A phenylalanine, lying on a strand with a helical tyrosine nearby, was the most distinctive residue of this site on the ribosomal processing cysteine protease Prp from Ruminococcus sp. The binder was a nanobody, numbered here sequentially along its chain, as is the target, rather than by an antibody scheme. Nothing was measured experimentally, and all structures and binding effects are computational predictions.

Target sequence, possibly a single domain: MIKAEFFLKNSRFSGFRISGHSGYSDEGSDIVCASVSSAAMLTANMITDDFRIDASVSAENKILELKTKNIPDDSPAYRIINALYSHLDFIEQEYGDFITLRIIDNTEV

Starting nanobody: QVQLVEYGGGSVQAGGYLRLSCVASGSDYPIIYMGWYRQAPGKERELVASIRYKGDKTYADSVKGRFTISRDNAKNTVYLQMNSLKPEDTAVYYCAALYLDRDGRLYWGQGTQVTVSS

Predicted complex (target, then binder):
């Protein structure tokens, strides 16, 4: 099962972590894994490369993680991360046995 | 402007029940996530139960079998039925919501007190 964890800071999205395996199909033909990985990589690349947000991105040990430092209040990065959440939420509605989403807000305290 | 308002808090004896509701207003966007959180004095806020637009539900282990979350999408309202209440359930209960295509913000209510006397 894929775990998609979305982190909050001051009640706004600050990053995400995608881990695990869907188990939907064989490697190389698993449309759930491919869809999730493609969307998450696009989002991370937009935040770092297009919007130049100060962030760390790691893609090691089959874990994709984006951690942002400080996102300006008017940045489009918040909406892009929200769009990723909404997109993966749509995937979970169709493939709920293979992916789970969580919002992690227990948080910077 | 988004506003969440909790109703139904109060005082009850152990073994009793309460039903909380949370009404969300101020946006035309669909709510893709609603949840109930609680915070006891001196403790961190914790997720109690959550529900997705399509009805998928999550519960904390400490409330499984006793609490039931539900939502009415037409009324933008989430409910928490709390049965077999214990003194450990005493906390301020907060409603939270995430909107589709908003600014990546989880919106919070002001909270409602639940007190369970032994």
């Amino acid at each position: 099962m894929i775990k998609a964890e979305f982190f909050l800071k001051n009640s706004r999205f600050s990053g995400f972590r995608i881990s695990g395996h869907s188990g939907y199909s064989d490697e190389g033909s698993d449309i759930v894994c491919a869809s999730v990985s493609s969307a998450a990589m696009l989002t991370a690349n937009m935040i770092t490369d297009d919007f130049r947000i100060d962030a760390s991105v790691s893609a090691e040990n089959k874990i994709l993680e984006l951690k942002t430092k400080n996102i300006p209040d008017d940045s489009p990065a918040y909406r892009i991360i929200n769009a990723l959440y909404s997109h993966l939420d749509f995937i979970e509605q169709e493939y709920g046995d293979f992916i789970t989403l969580r919002i992690i807000d227990n948080t910077e305290v | 402007q988004v506003q969440l308002v909790e109703y139904g808090g109060g005082s009850v004896q152990a073994g009793g029940y309460l039903r909380l509701s949370c009404v969300a207003s101020g946006s035309d966007y669909p709510i893709i996530y609603m949840g109930w959180y609680r915070q006891a004095p001196g403790k961190e806020r914790e997720l109690v139960a959550s529900i997705r637009y399509k009805g998928d539900k999550t519960y904390a282990d400490s409330v499984k079998g006793r609490f039931t979350i539900s939502r009415d999408n037409a009324k933008n309202t989430v409910y928490l039925q709390m049965n077999s209440l214990k003194p450990e359930d005493t906390a301020v209960y907060y409603c939270a919501a995430l909107y589709l295509d908003r600014d990546g913000r989880l919106y919070w209510g002001q909270g409602t007190q639940v007190t369970v006397s032994s």

At the outset, the nanobody's CDR3 loop ran from target Leu8, Ser11, Arg12 and the phenylalanine, Phe13, to helical Asn82 and Tyr85. CDR1 lay against target Tyr85, Ser86 and Ile103, while CDR2 faced the acidic Asp89 and Glu92.

The first mutant changed arginine 102 to proline and glycine 104 to leucine, both in CDR3, and was predicted to bind better. Proline kept the backbone hydrogen bond to target Asn82 and may have stiffened the loop. Leucine exchanged glycine's backbone bond with target Phe13 for side-chain contact with Phe13, Asn82 and Tyr85. Neither edit could be credited alone, and both entered the running best.

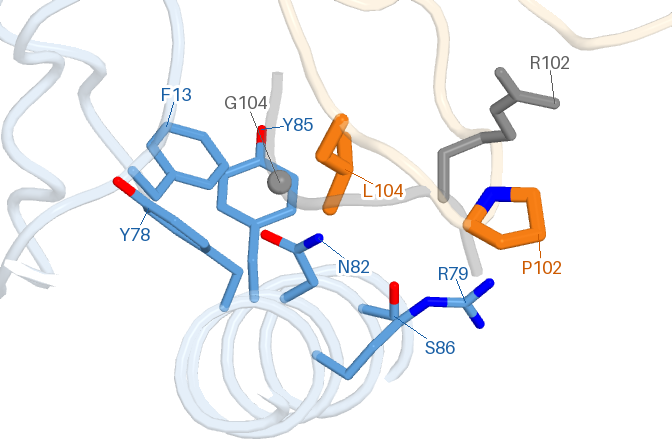
Arginine 102 to proline and glycine 104 to leucine near target Phe13, Asn82 and Tyr85, with old side chains gray, new ones orange and target residues blue. These views use one predicted model apiece and draw its polar contacts as dashes; a bond that most other predictions lack is treated as absent in the text.

Isoleucine 32 to phenylalanine in CDR1, with arginine 52 to lysine and lysine 54 to aspartate in CDR2, came out far behind in the prediction. No reliable docking emerged. Binder Ile32 had rested on target Tyr85, while Arg52 had paired with Glu92 and bonded to the Leu101 backbone. Lysine may not have bridged both partners, and aspartate at 54 risked repulsion from Glu92.

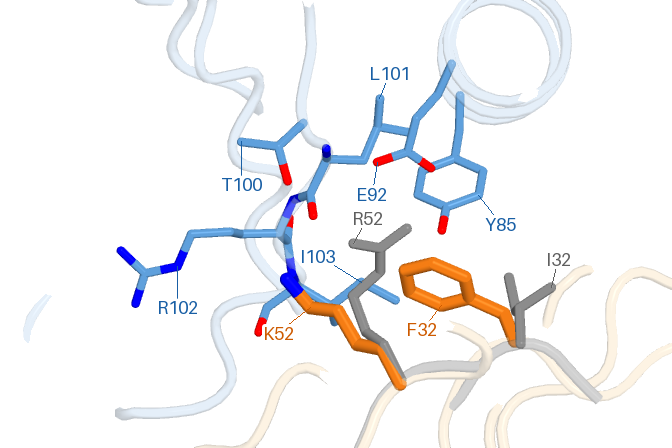
Arginine 52 to lysine and isoleucine 32 to phenylalanine, laid onto the earlier pose near target Tyr85, Glu92 and Leu101.

A mutant combining isoleucine 32 to proline, tyrosine 33 to glycine and CDR3 leucine 106 to phenylalanine was predicted to bind much worse, and its position was uncertain. The original residues had contacted target Tyr85, Ile103, and Leu8 with Ser11, respectively. Stripping hydrophobic surface from CDR1 or crowding the strand edge could each have contributed.

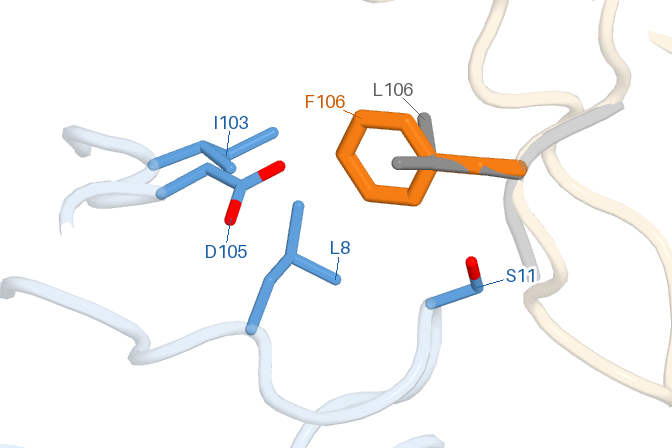
Leucine 106 to phenylalanine, superposed on the earlier pose beside target Leu8 and Ser11.

Aspartate 56 to glutamine, alone in CDR2, was predicted to improve binding and was carried forward. Aspartate had only grazed target Thr100, whereas glutamine hydrogen-bonded to it, and binder Arg52 regained a salt bridge to Asp89 that had lapsed in the first mutant. A neutral amide probably suited this acidic neighbourhood better than another carboxylate.

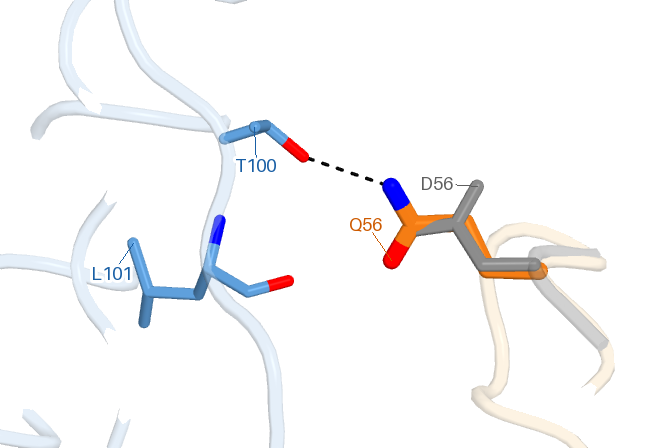
Aspartate 56 to glutamine beside target Thr100 and Leu101.

Changing isoleucine 32 to phenylalanine, leucine 100 to glycine and leucine 104 to arginine was predicted to impair binding severely. The complex could not be modelled with confidence. All the replaced side chains had lain against target Tyr85, so disruption of the hydrophobic cover around that ring was a plausible cause.

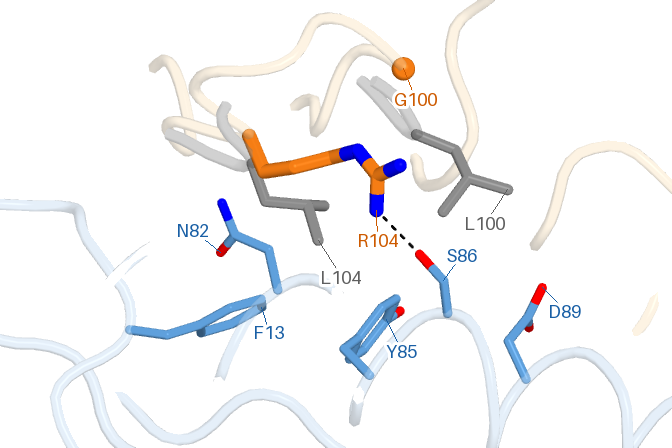
Leucine 104 to arginine and leucine 100 to glycine near target Phe13, Asn82 and Tyr85.

Glutamine 56 to aspartate, leucine 104 to glycine and CDR3 arginine 105 to threonine together fell far behind in the prediction, with no dependable placement. This mutant undid the favourable amide at 56 and removed side chains that had contacted target Phe13 and Arg12. Only the reversal at 56 had independent evidence against it.

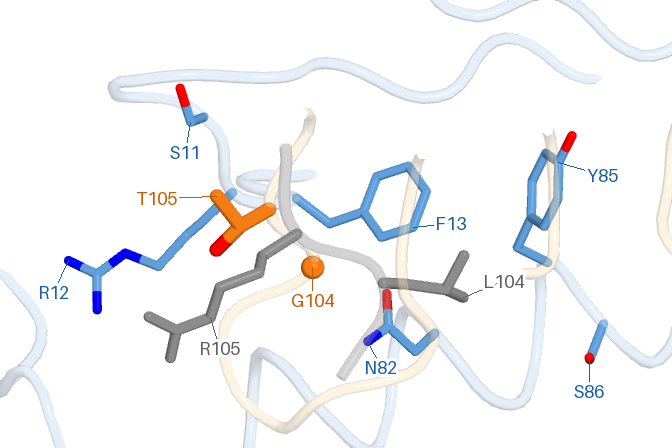
Leucine 104 to glycine and arginine 105 to threonine near target Arg12, Phe13 and Tyr85.

With leucine 98 to valine, arginine 105 to glutamine and leucine 106 to serine, all in CDR3, the nanobody was predicted to bind far worse. Its orientation was unresolved. Binder Leu98 had reached target Phe13, Arg105 had lain along Arg12, and Leu106 had covered Leu8 and Ser11. The smaller replacements probably left these strands less well buried.

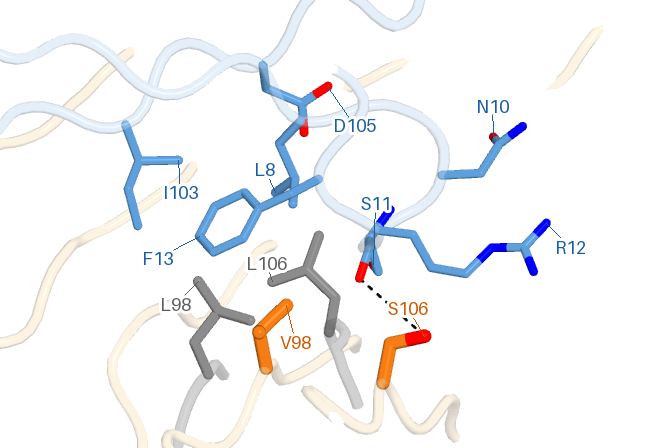
Leucine 106 to serine and leucine 98 to valine beside target Leu8, Ser11 and Phe13.

Proline 102 to valine, leucine 104 to histidine and leucine 106 to isoleucine were jointly predicted to impair binding greatly, and no convincing complex formed. Proline had made backbone bonds to target Arg79 and Asn82, and the leucines had contacted Phe13 and Leu8, respectively. Losing the proline ring, placing a polar ring by Phe13 or branching close to the backbone at 106 might each have disturbed the loop.

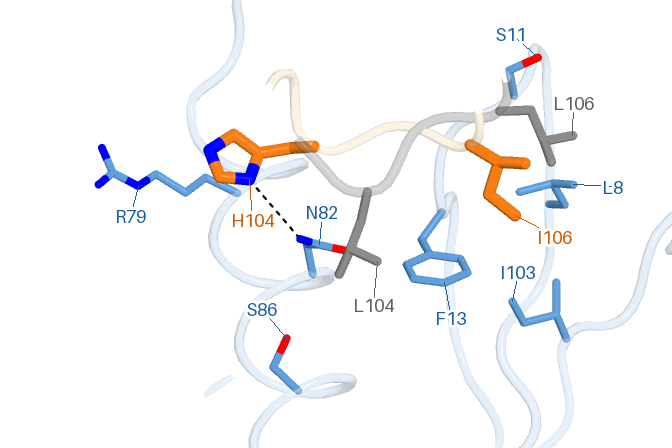
Leucine 104 to histidine and leucine 106 to isoleucine near target Leu8, Ser11, Phe13 and Asn82.

The single edit arginine 52 to valine came out far behind in the prediction. Arginine had formed salt bridges with target Asp89 and Glu92, bonded to the backbone of Leu101 and lain against that residue. Valine made no lasting contact, and binder Gln56 lost its bond to Thr100. A long, positive side chain with several hydrogen-bond donors appeared necessary to link helix and strand.

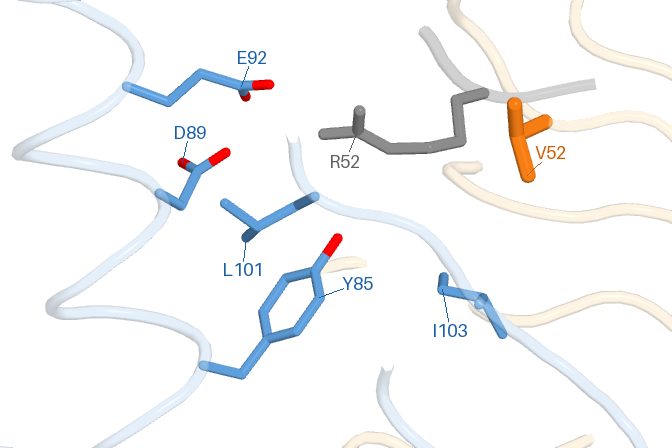
Arginine 52 to valine near target Asp89, Glu92 and Leu101.

Tyrosine 53 to aspartate and lysine 57 to isoleucine in CDR2, with leucine 104 to glycine, came out ahead in the prediction and gave a new running best. Position 53 lost its hydrogen bond to target Asp89, Ile57 merely brushed target Arg102, and glycine gave up the leucine's packing. These changes did not explain the gain. It may have come from a small resettling, since binder Ile32 now reached target Ile103, Tyr33 reached Leu8, and Arg52 bonded to Tyr85. Leucine at 104 was evidently dispensable in this setting.

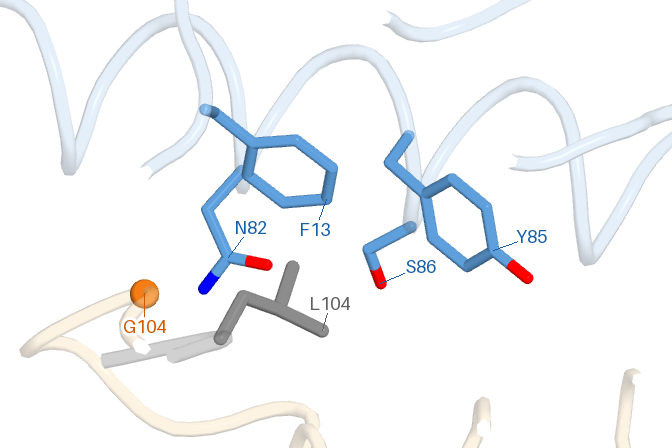
Leucine 104 to glycine beside target Phe13, Asn82 and Tyr85.

The mutant carrying lysine 54 to serine and leucine 106 to phenylalanine was predicted to bind much worse and could not be placed reliably. Binder Lys54 had by then formed salt bridges with target Asp89 and Glu92, which serine could not replace. Phenylalanine may also have strained the backbone pairing of position 106 with target Ser11.

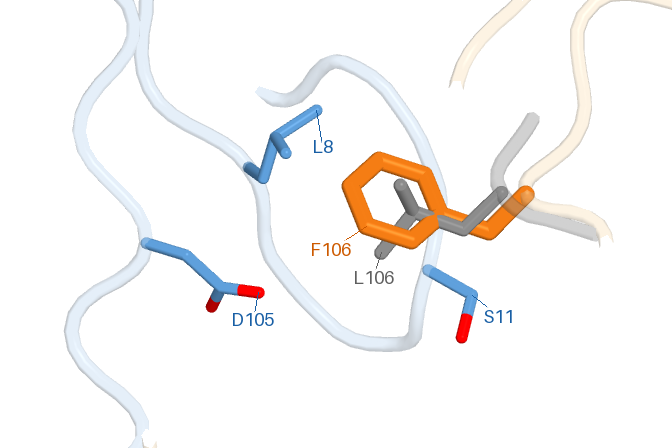
Leucine 106 to phenylalanine, overlaid on the earlier pose near target Leu8 and Ser11.

Glutamine 56 to asparagine with threonine 58 to asparagine, in CDR2, left predicted binding about the same and was not retained. The shorter amide at 56 still bonded to target Thr100 and lay against Arg102. Position 58 traded a hydrogen bond to target Arg102 for one to the Ile103 backbone, apparently an even exchange.

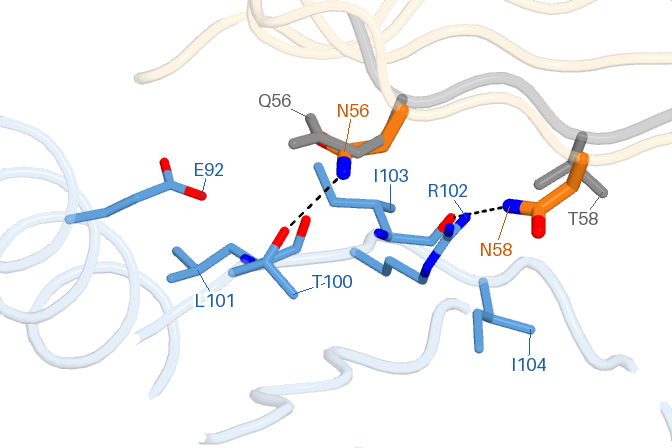
Glutamine 56 to asparagine and threonine 58 to asparagine along target Thr100, Arg102 and Ile103.

Aspartate 28 to threonine in CDR1 came out roughly level in the prediction. Neither residue made sustained contact with the target, which probably explained the indifference, and the running best stood.

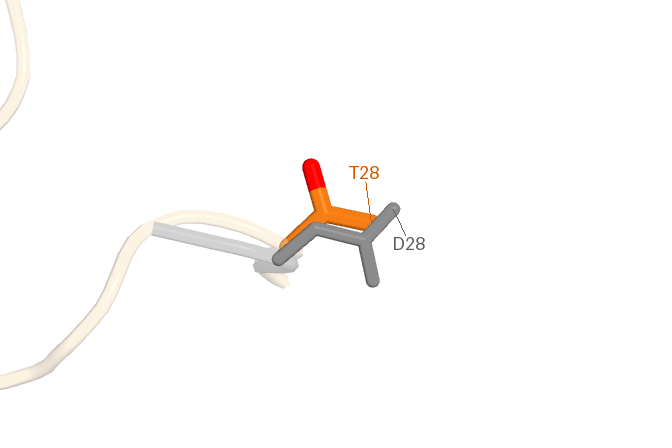
Aspartate 28 to threonine, with no target residue near enough to be drawn.

In CDR3, leucine 98 to isoleucine, tyrosine 99 to tryptophan and arginine 105 to isoleucine were together predicted to improve binding, and all were kept. Position 98 shifted from target Phe13 to Leu8, and binder Ile32 took up contact with Phe13. Isoleucine at 105 lay against target Arg12 as arginine had, but without a like charge, a plausible benefit. Position 99 had no consistent contact before or after. Binder Asp103 also gained a salt bridge to target Arg79, and Pro102 recovered its backbone bond to Asn82.

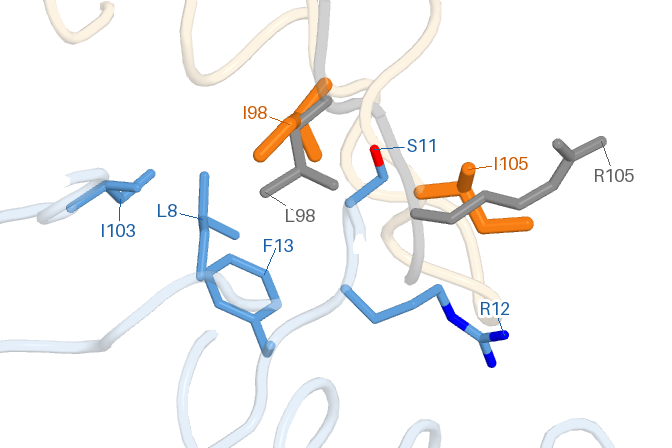
Leucine 98 to isoleucine and arginine 105 to isoleucine beside target Leu8, Arg12 and Phe13.

Glycine 104 to histidine, isoleucine 105 to tyrosine and leucine 106 to asparagine produced a mutant predicted to bind far worse. Histidine scarcely met target Asn82, tyrosine extended beyond Arg12 to Tyr78 and Arg79, and asparagine bonded to Ser11 without the former backbone pairing. Binder Ile32 left target Ile103, and the bonds from Gln56 to Thr100 and Pro102 to Asn82 disappeared. The new contacts seemed to come at the cost of displacing the nanobody.

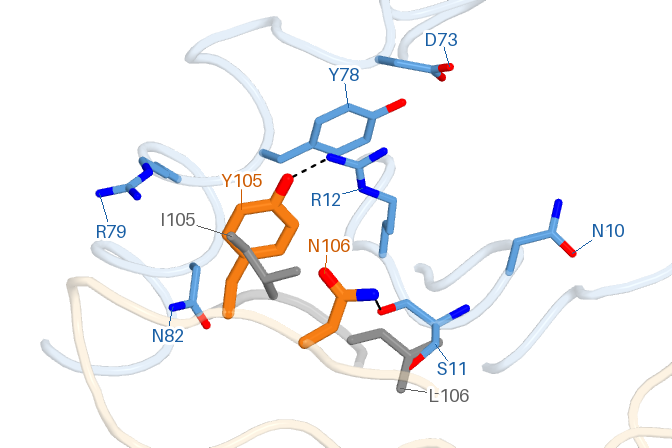
Isoleucine 105 to tyrosine and leucine 106 to asparagine near target Ser11, Arg12, Tyr78 and Arg79, with the old binder laid onto the new pose.

Aspartate 101 to leucine, alone in CDR3, was predicted to impair binding sharply. Aspartate had bonded through its backbone to target Asn82, whereas leucine made no stable contact. Binder Leu100 picked up a bond to Asn82, but Pro102 lost its own, and Ile32 and Gln56 lost contact with Ile103 and the bond to Thr100, respectively. Because leucine offers the same backbone, the aspartate side chain probably helped to shape the loop.

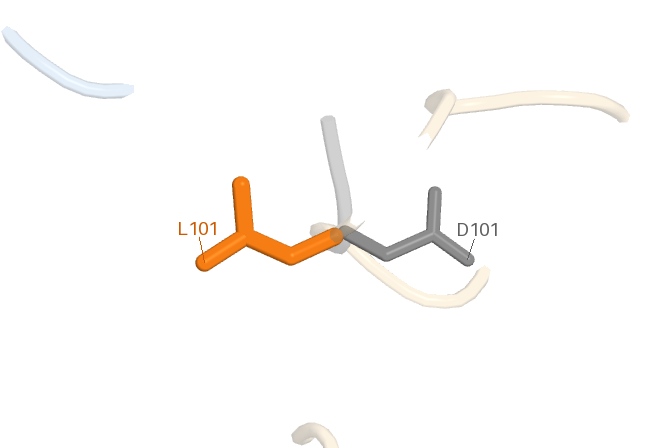
Aspartate 101 to leucine, with no target residue close enough to appear.

Isoleucine 32 to leucine, proline 102 to threonine and leucine 106 to alanine came out well behind in the prediction, a large loss with no trustworthy docking. Binder Ile32 had fitted among target Phe13, Tyr85 and Ile103, Pro102 had bonded to Asn82, and Leu106 had paired with Ser11. Altered packing or a looser loop could have been responsible.

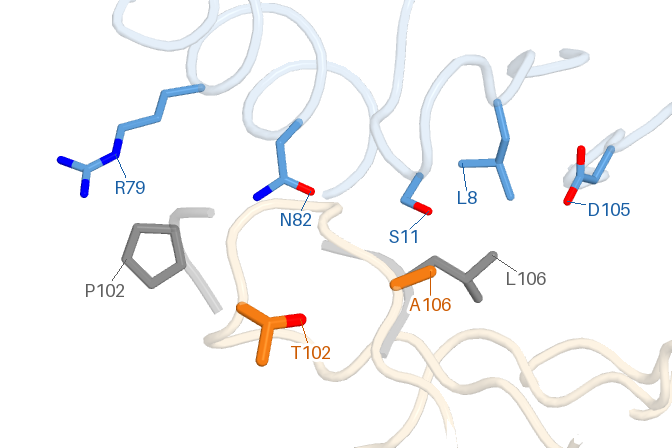
Leucine 106 to alanine and proline 102 to threonine, set onto the earlier pose near target Ser11, Arg79 and Asn82.

The best design overall differed from the start by Asp53, Gln56, Ile57, Ile98, Trp99, Pro102 and Ile105, with position 104 restored to glycine. It was predicted to bind far better than the starting nanobody, through a confidently modelled interface.

Final nanobody: QVQLVEYGGGSVQAGGYLRLSCVASGSDYPIIYMGWYRQAPGKERELVASIRDKGQITYADSVKGRFTISRDNAKNTVYLQMNSLKPEDTAVYYCAAIWLDPDGILYWGQGTQVTVSS

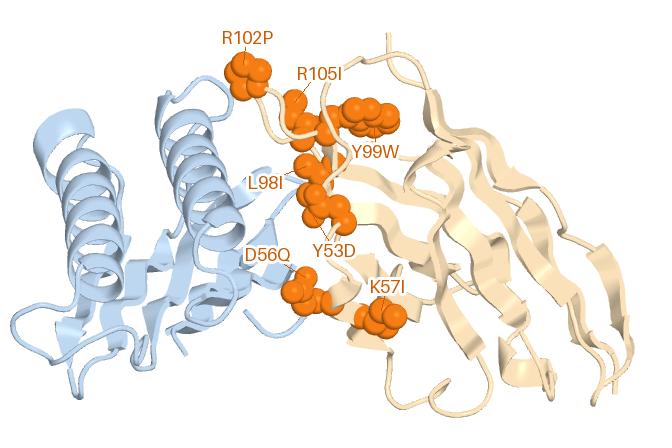
The whole final complex, with the target pale blue, the binder pale orange and side chains that differ from the start as orange spheres.

Against this target, the predictions favoured positive charge facing Asp89 and Glu92, supplied by binder Arg52 and Lys54, and a neutral amide at 56 to meet Thr100. They favoured aliphatic side chains at 32 among target Phe13, Tyr85 and Ile103, at 98 against Leu8, at 100 against Tyr85 and at 105 along Arg12. The preferred CDR3 presented the backbone of Asp101 and Pro102 to target Asn82, Asp103 to Arg79, and the backbone of Leu106 to Ser11. The clearest things to avoid, each isolated by a single edit, were valine at 52, aspartate at 56 and leucine at 101. Every mutant that replaced Ile32, Lys54 or Leu106 was also predicted to bind far worse, although other edits always accompanied those changes, so keeping these residues was the safer choice rather than an established requirement.